A phenylalanine exposed on the side of a helix is the landmark of this site on the chaperone protein Skp from Bacteroidales. It lies in a small nonpolar patch bordered by glutamines and charged residues. The binder is a helical minibinder of 78 residues. All structures and outcomes here are unverified predictions from a structural model, and none has been measured.

Target sequence: MFKKILLAVALALPLSGMAQKFGVVDIESVFQAMPESAAMRAELEETSKKYEDEYQKLSEEVNKLFADFQTIQNDPNTPDAIKERRINEIQERQAKVEQFRNTAMQNIQRLQEQLTMPIQTKLTDAVKSVGAEGGFTFIMPNEQALLLYKGNDVVDVTPQVRAKLGLK

Starting binder sequence: SDREEEAKEALEKLKEALKKSDDKDKKEDEDLLKEAEELLRSPRYGSLVIRLIESYLSGKVSFRAMREFIRLMIRRLR

Backbone model:
Amino acid sequence: MFKKILLAVALALPLSGMAQKFGVVDIESVFQAMPESAAMRAELEETSKKYEDEYQKLSEEVNKLFADFQTIQNDPNTPDAIKERRINEIQERQAKVEQFRNTAMQNIQRLQEQLTMPIQTKLTDAVKSVGAEGGFTFIMPNEQALLLYKGNDVVDVTPQVRAKLGLK
Amino acid sequence: SDREEEAKEALEKLKEALKKSDDKDKKEDEDLLKEAEELLRSPRYGSLVIRLIESYLSGKVSFRAMREFIRLMIRRLR
Repeated sequence: MFKKILLAVALALPLSGMAQKFGVVDIESVFQAMPESAAMRAELEETSKKYEDEYQKLSEEVNKLFADFQTIQNDPNTPDAIKERRINEIQERQAKVEQFRNTAMQNIQRLQEQLTMPIQTKLTDAVKSVGAEGGFTFIMPNEQALLLYKGNDVVDVTPQVRAKLGLK
Repeated sequence: SDREEEAKEALEKLKEALKKSDDKDKKEDEDLLKEAEELLRSPRYGSLVIRLIESYLSGKVSFRAMREFIRLMIRRLR
């Protein structure tokens, strides 16, 4: 009687959900391998170049105002009011250069965020698809700061994510 | 790259350049550096003084011109 009860209890133990499957993925390497990332880097580089060229042009205009002021600053024949007006002009022009620099930096940051978002979404969707198809409980970024230990049964799904994205 | 880091770098380069020059005017150089540092902390003048120092270091503006420009700006600040 106890043997039949123990056998029935053993057969009633949960046999489902006991096997869990965990994965890791090298998110950064996959992101960098995506052709959309190369296109993003090229667009950011091109746009940054345009801002740098304009900044240098505006900077050279201020440098010219400095050089021109140098010729009159010790001239007793130039009234002080004219010297003060020239200093104000230089200060105002430099302030506009700084405003342009700040705007350009904000615009580059915004562009990077805008270009990154769809790439990150495509990458995340590929990871989700691999996870669902492979029966994974979860997939984590394979980052040393996040994973102090992983066992031999943790699956590196980086190849499967690359394949889902059409990467080599 | 913060304007604050650029200001520190510019001031250090200016200090080094003045150290290598004729040191007959050592007190005058000290006063210049204190005035430049004060202007570099000003929201109004900080970026302009960075540009001025860089123009001096690149040989586009003479020492005397830089010094007089700093004196004029420090009077407006104080």

The landmark is the target's Phe66, and its Phe69, Ile87 and Ile90 complete the patch. The starting binder faces the site mainly with helices 3 and 4 and the loop between them, while helix 1 reaches the target's Glu98 and Arg101. Each trial mutates the working design, meaning the best binder so far, and is compared with it.

Trial 1 puts lysine in place of Arg3, in binder helix 1. In terms of predicted binding, this is a step backward. The arginine forms a salt bridge with the target's Glu98 and lies against its Arg101 despite their like charges, whereas lysine makes no lasting contact. The flat guanidinium group probably matters, since charge alone does not preserve these interactions.

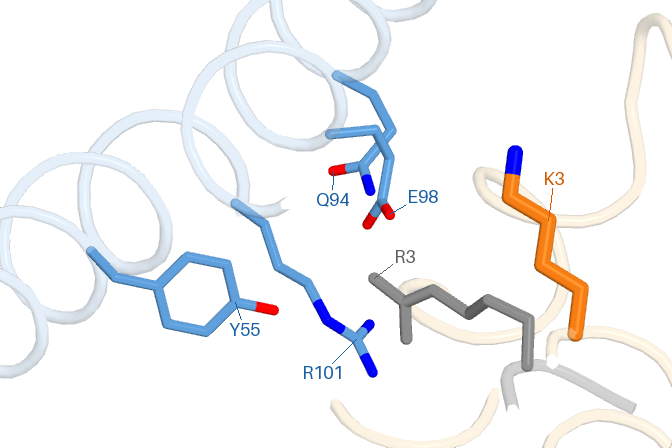
Lysine in place of binder Arg3 near target Tyr55, Gln94, Glu98 and Arg101, with the old side chain gray, the new one orange and target residues blue. Each close-up shows one of several predicted models, with close polar atoms joined by dashes; the description keeps to bonds found in a majority of the models.

Trial 2 tries tyrosine in place of Leu48, in binder helix 3. Think of it as a large downgrade to predicted binding. Leucine nestles against the target's Phe66, Gln91 and Gln94, and with tyrosine the model cannot place the binder reliably. The longer, rigid ring may not fit that space.

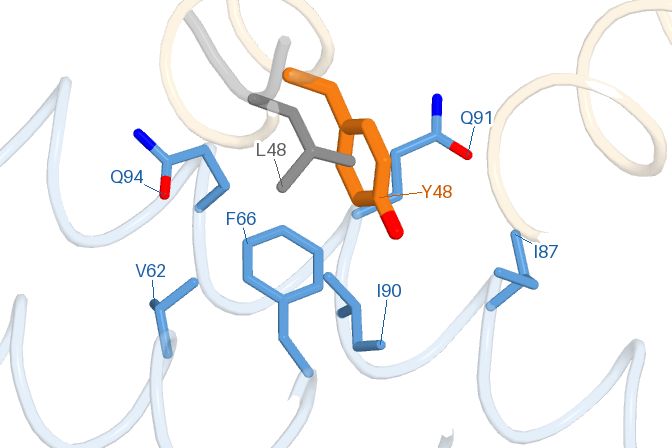
Tyrosine in place of binder Leu48, with target Val62, Phe66, Ile87, Ile90, Gln91 and Gln94.

Trial 3 places lysine at the same position, in place of Leu48. The model suggests that this leaves affinity far lower than before. Again no dependable pose emerges. Burying a charge beside the target's Phe66 is likely costly, and the two substitutions together point to a need for a compact nonpolar side chain.

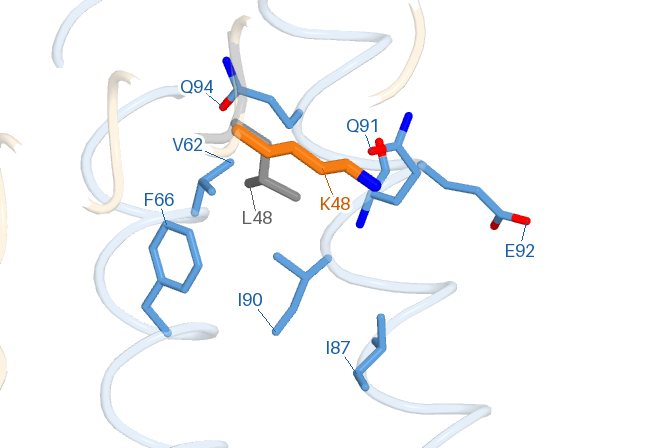
Lysine in place of binder Leu48, overlaid on the earlier pose, near target Phe66, Ile90, Gln91 and Gln94.

Trial 4 has glutamine in place of Arg44, in the loop before binder helix 3. Upon this mutation, the complex is predicted to form about as readily. Arg44 hydrogen bonds to the target's Gln91 through its backbone, and glutamine only grazes that residue. The contact seems to contribute little, and the working design keeps arginine.

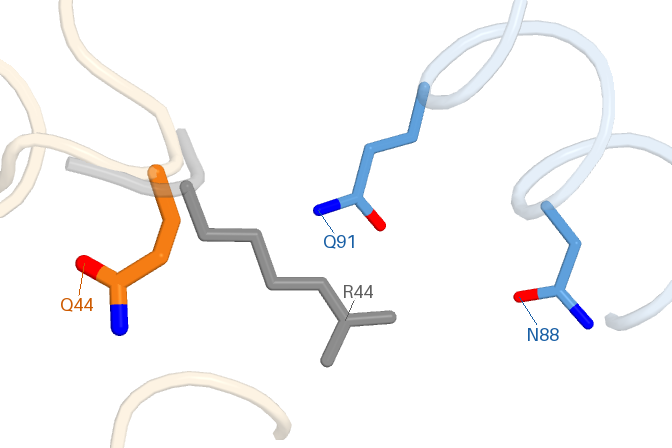
Glutamine in place of binder Arg44, with target Asn88 and Gln91.

Trial 5 sets leucine in place of Ser62, in the loop between binder helices 3 and 4. After this mutation, predicted affinity is lower. Serine hydrogen bonds to the target's Gln70 through both backbone and side chain. Leucine retains only the backbone bond, so the missing hydroxyl is the likely cause.

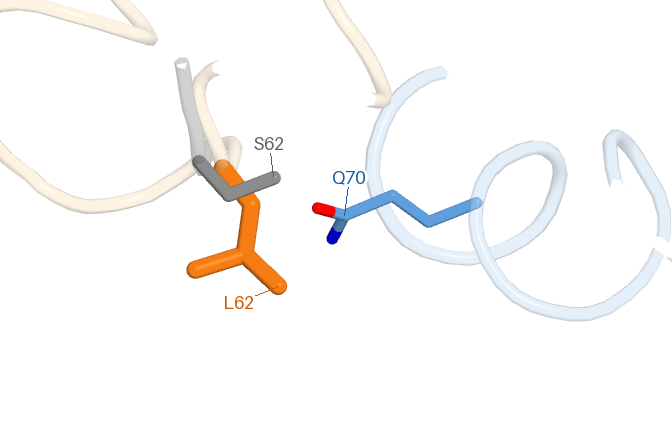
Leucine in place of binder Ser62, with target Gln70.

Trial 6 puts lysine in place of Arg75, in binder helix 4. With it, the modelled complex seems more tightly bound. The arginine has no persistent partner, while lysine forms salt bridges with the target's Asp80 and Glu84 and rests against the latter. Its shorter side chain may bring the charge to a better spot. Lys75 enters the working design.

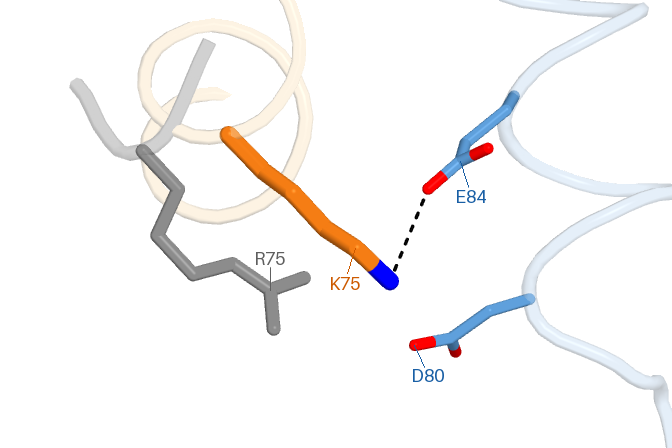
Lysine in place of binder Arg75, with target Asp80 and Glu84.

Trial 7 tries asparagine in place of the binder's Phe69, in helix 4. In terms of predicted binding, this is a long step backward. The ring spans the target's Phe66, Phe69, Ile87 and Ile90. Asparagine still touches both phenylalanines and hydrogen bonds to the backbone of Phe66, but loses the isoleucines, and helix 1 loses contacts with the target's Arg101. A small amide apparently cannot cover this greasy surface.

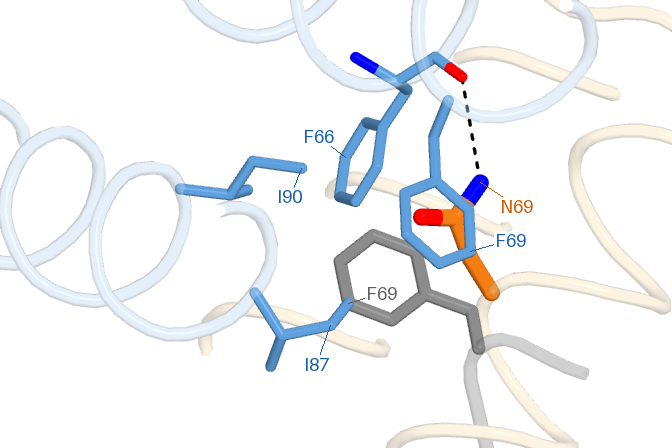
Asparagine in place of binder Phe69, with target Phe66, Phe69, Ile87 and Ile90.

Trial 8 brings phenylalanine in place of Val61, in the loop between binder helices 3 and 4. Think of it as an upgrade to predicted binding. Valine only brushes the target's Phe66 and Gln70, whereas the ring settles against both and reaches the target's Phe69. The gain plausibly comes from burying more of the aromatic patch. Phe61 is carried forward.

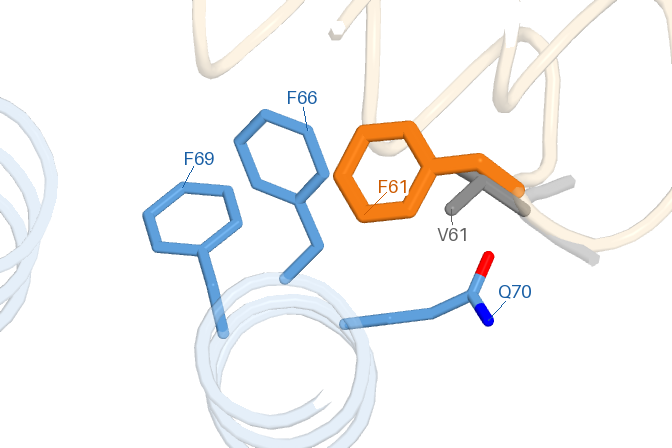
Phenylalanine in place of binder Val61, with target Phe66, Phe69 and Gln70.

Trial 9 has serine in place of Arg64, in binder helix 4. The model suggests that this leaves affinity roughly where it was. Either side chain merely skims the target's Gln73, so there is probably little to gain or lose. Arg64 stays.

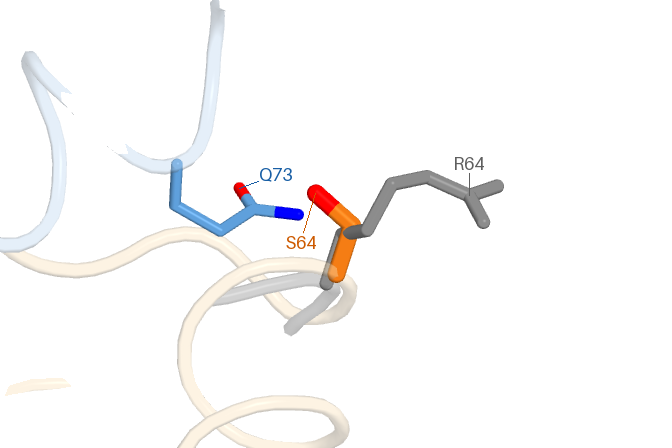
Serine in place of binder Arg64, with target Gln73.

Trial 10 combines aspartate in place of Glu6, asparagine in place of Gly46, asparagine in place of Ser55 and lysine in place of Arg76. Upon these mutations, the complex is predicted to form more readily. In binder helix 3, Asn55 keeps serine's contact with the target's Phe66 and adds a hydrogen bond to its Asn63, while position 46 still has no steady partner. In helix 4, Lys76 hydrogen bonds to the target's Gln91 as well as to Asn88, the arginine's partner. These bonds may outweigh the loss of the Glu6 salt bridge to the target's Arg101 and of the binder's Ser47 bond to Gln94. No mutation can be credited alone, and all four join the working design.

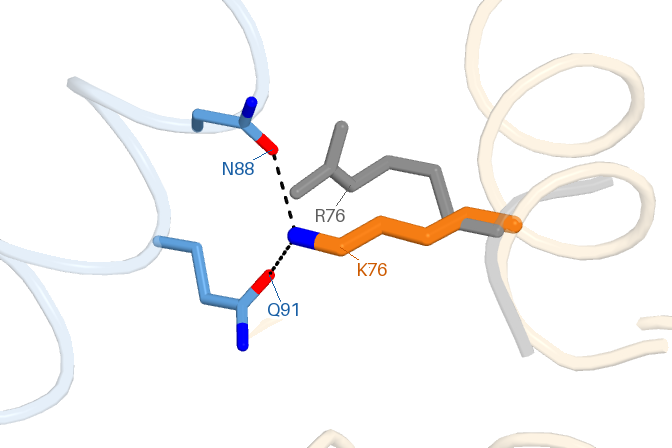
Lysine in place of binder Arg76, with target Asn88 and Gln91.

Trial 11 uses tyrosine in place of Asp6, isoleucine in place of Leu52, threonine in place of Phe61 and leucine in place of Ser62. After these mutations, predicted affinity is much lower. No trustworthy pose remains to inspect. The binder's Leu52 and Phe61 both lean on the target's Phe66 in the working design, and leucine at 62 was already unfavorable alone, so several losses may add up.

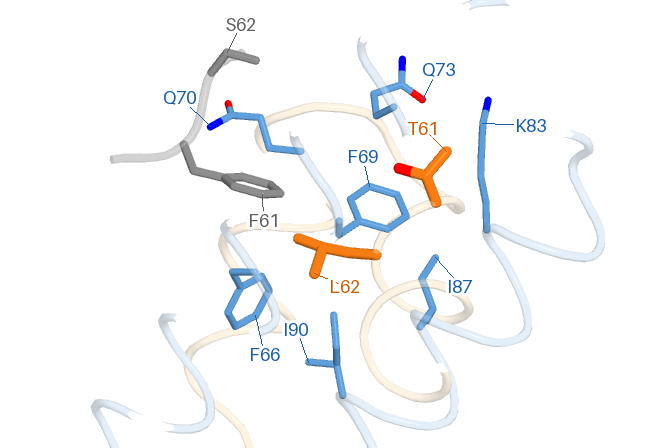
Threonine and leucine in place of binder Phe61 and Ser62, overlaid on the earlier pose, near target Phe66, Phe69 and Gln70.

Trial 12 takes phenylalanine in place of Tyr45, serine in place of Asn55, glutamate in place of Lys75 and tyrosine in place of Lys76. With these, the modelled complex seems far more loosely bound. The binder's placement becomes uncertain. Glu75 would face the target's Glu84 with a like charge, a plausible source of trouble, but the side chains that bond to the target's Asn63, Asn88 and Gln91 change too.

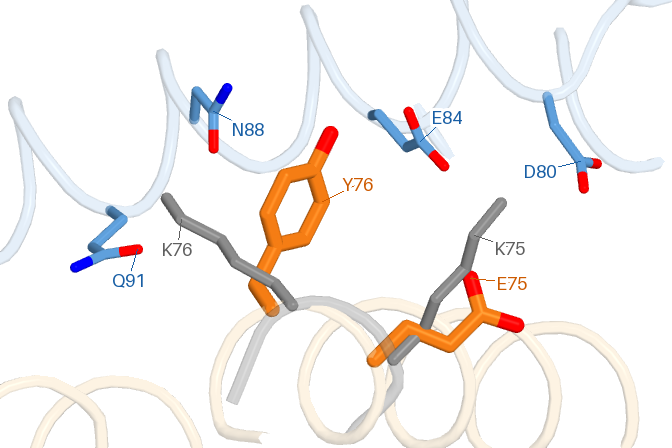
Glutamate and tyrosine in place of binder Lys75 and Lys76, overlaid on the earlier pose, with target Asp80, Glu84, Asn88 and Gln91.

Trial 13 puts asparagine in place of Asp6, methionine in place of Leu48, asparagine in place of Ser62 and tryptophan in place of the binder's Phe69. In terms of predicted binding, the set is a major step backward. Trp69 and Asn62 keep their predecessors' contacts, and position 6 had little to lose. Met48, however, no longer reaches the target's Phe66 or Ile90, and the binder's Arg3 loses its salt bridge to Glu98. Poorer packing at 48 could be responsible, though crowding by tryptophan cannot be excluded.

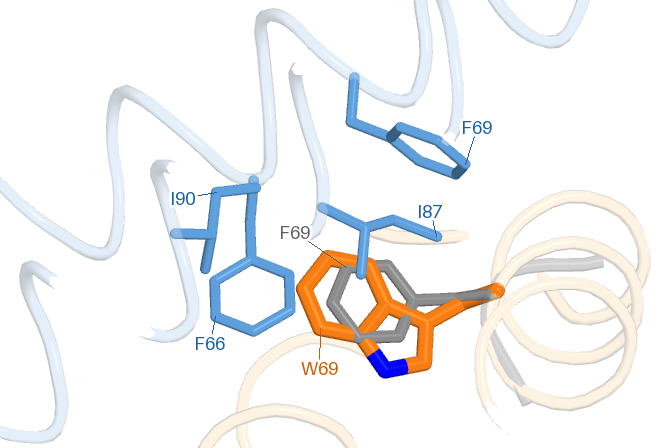
Tryptophan in place of binder Phe69, with target Phe66, Phe69, Ile87 and Ile90.

Trial 14 tries glutamate in place of Asp2, arginine in place of Tyr45, tyrosine in place of Glu68 and arginine in place of Lys76. Think of the combination as a downgrade to predicted binding. Position 2 remains marginal, and Arg45 gives up most of tyrosine's contact with the target's Gln91. In helix 4, Tyr68 reaches the target's Phe69 but forfeits a salt bridge to its Lys83. Arg76 trades the bond to Gln91 for one to the target's Glu84 backbone, and the binder's Arg71 parts from Asp80. The lost polar pairings may together explain the decline.

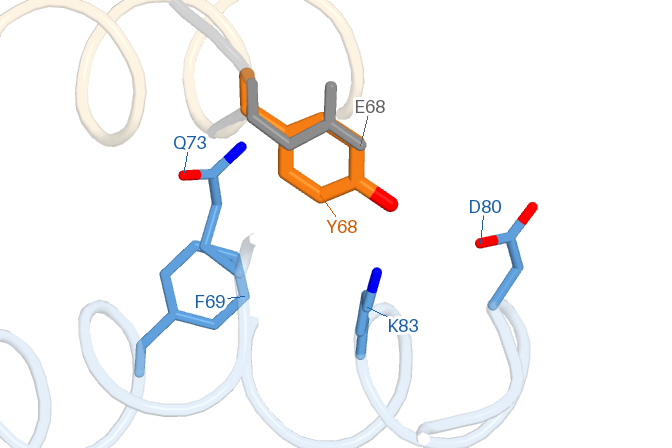
Tyrosine in place of binder Glu68, with target Phe69, Gln73, Asp80 and Lys83.

Trial 15 has glutamine in place of Arg51, tyrosine in place of Phe61, serine in place of Glu68 and histidine in place of Lys76. The model suggests that these leave affinity far lower than before. It finds no convincing pose. Arg51, in binder helix 3, lies along the target's Val62 and Phe66 and hydrogen bonds to its Ser59 and Gln94. Glutamine may be too short for that span, although its effect cannot be separated from the others.

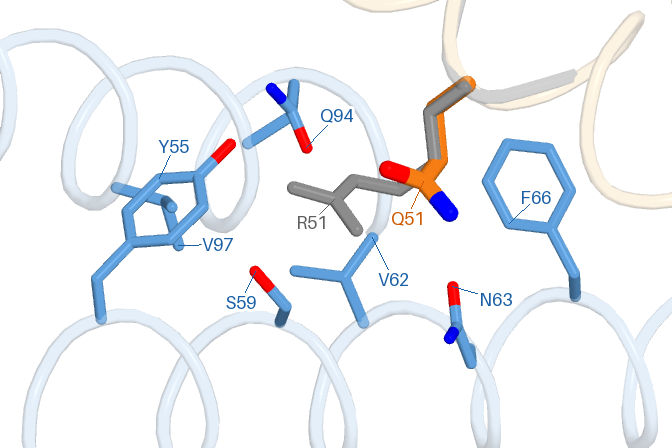
Glutamine in place of binder Arg51, overlaid on the earlier pose, near target Ser59, Val62, Phe66 and Gln94.

Trial 16 sets glutamate in place of Phe61. Upon this mutation, the complex is predicted to form less readily. Glutamate still touches the target's Phe66 and gains a hydrogen bond to its Gln70, but misses its Phe69, and the binder's Ser62 loses its hold on Gln70. The new bond appears to be poor compensation for the ring.

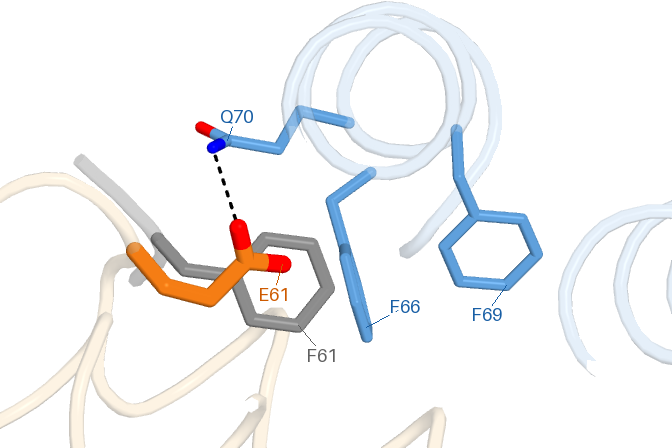
Glutamate in place of binder Phe61, with target Phe66, Phe69 and Gln70.

Trial 17 combines valine in place of Phe61, aspartate in place of Glu68, arginine in place of Lys75 and arginine in place of Lys76. After these mutations, predicted affinity is lower. Val61 falls short of the target's Phe69, Asp68 hydrogen bonds to the target's Gln73 but loses Lys83, and Arg75 again lacks a partner. Arg76 keeps lysine's hydrogen bonds and adds a salt bridge to the target's Glu84, evidently not enough. The result fits trials 6 and 8, whose mutations it reverses.

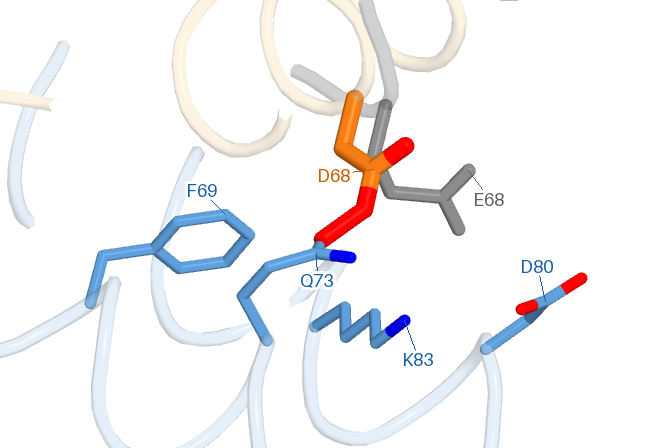
Aspartate in place of binder Glu68, with target Phe69, Gln73, Asp80 and Lys83.

Trial 18 uses lysine in place of Leu52, tyrosine in place of Asn55, proline in place of Ala65 and valine in place of the binder's Phe69. With these, the modelled complex seems much more loosely bound. The model settles on no reliable arrangement. The original residues at 52, 55 and 69 all touch the target's Phe66, so added charge and altered bulk could spoil that packing. Proline may also disturb helix 4 where Ala65 meets the target's Gln70.

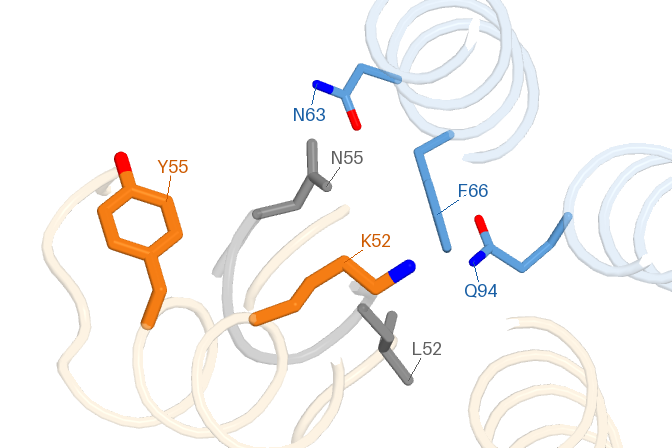
Lysine and tyrosine in place of binder Leu52 and Asn55, overlaid on the earlier pose, with target Asn63, Phe66 and Gln94.

The best design overall is the one from trial 10, which carries Asp6, Asn46, Asn55, Phe61, Lys75 and Lys76. It is predicted to bind far better than the starting design, and its interface is modelled with confidence.

Final binder sequence: SDREEDAKEALEKLKEALKKSDDKDKKEDEDLLKEAEELLRSPRYNSLVIRLIENYLSGKFSFRAMREFIRLMIKKLR

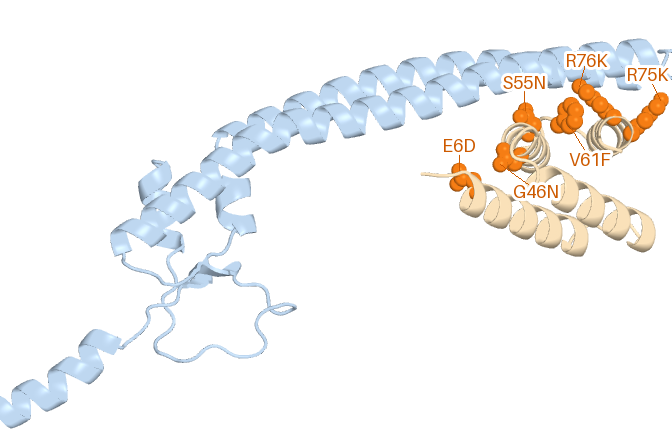
The final complex, with the target pale blue, the binder pale orange and side chains that differ from the start as orange spheres.

The predictions favor a binder that covers the target's Phe66, Phe69, Ile87 and Ile90 with well-fitted nonpolar side chains: leucine at binder position 48 and phenylalanine at 61 and 69. The binder's Leu52 and long Arg51 complete the cover over Phe66, though neither is tested alone.

Around that core, they favor polar groups of the right reach. Single mutations support binder Arg3 for the target's Glu98, Ser62 for Gln70 and Lys75 for Glu84. Evidence from combined mutations is weaker but points to binder Asn55 for Asn63, Glu68 for Lys83 and Lys76 for Asn88 and Gln91. Binder positions 44 and 64 appear tolerant. The changes to avoid are charged or small polar side chains in place of the nonpolar core, a bulky ring at 48, and casual swaps between arginine and lysine, since the model prefers arginine at 3 and lysine at 75.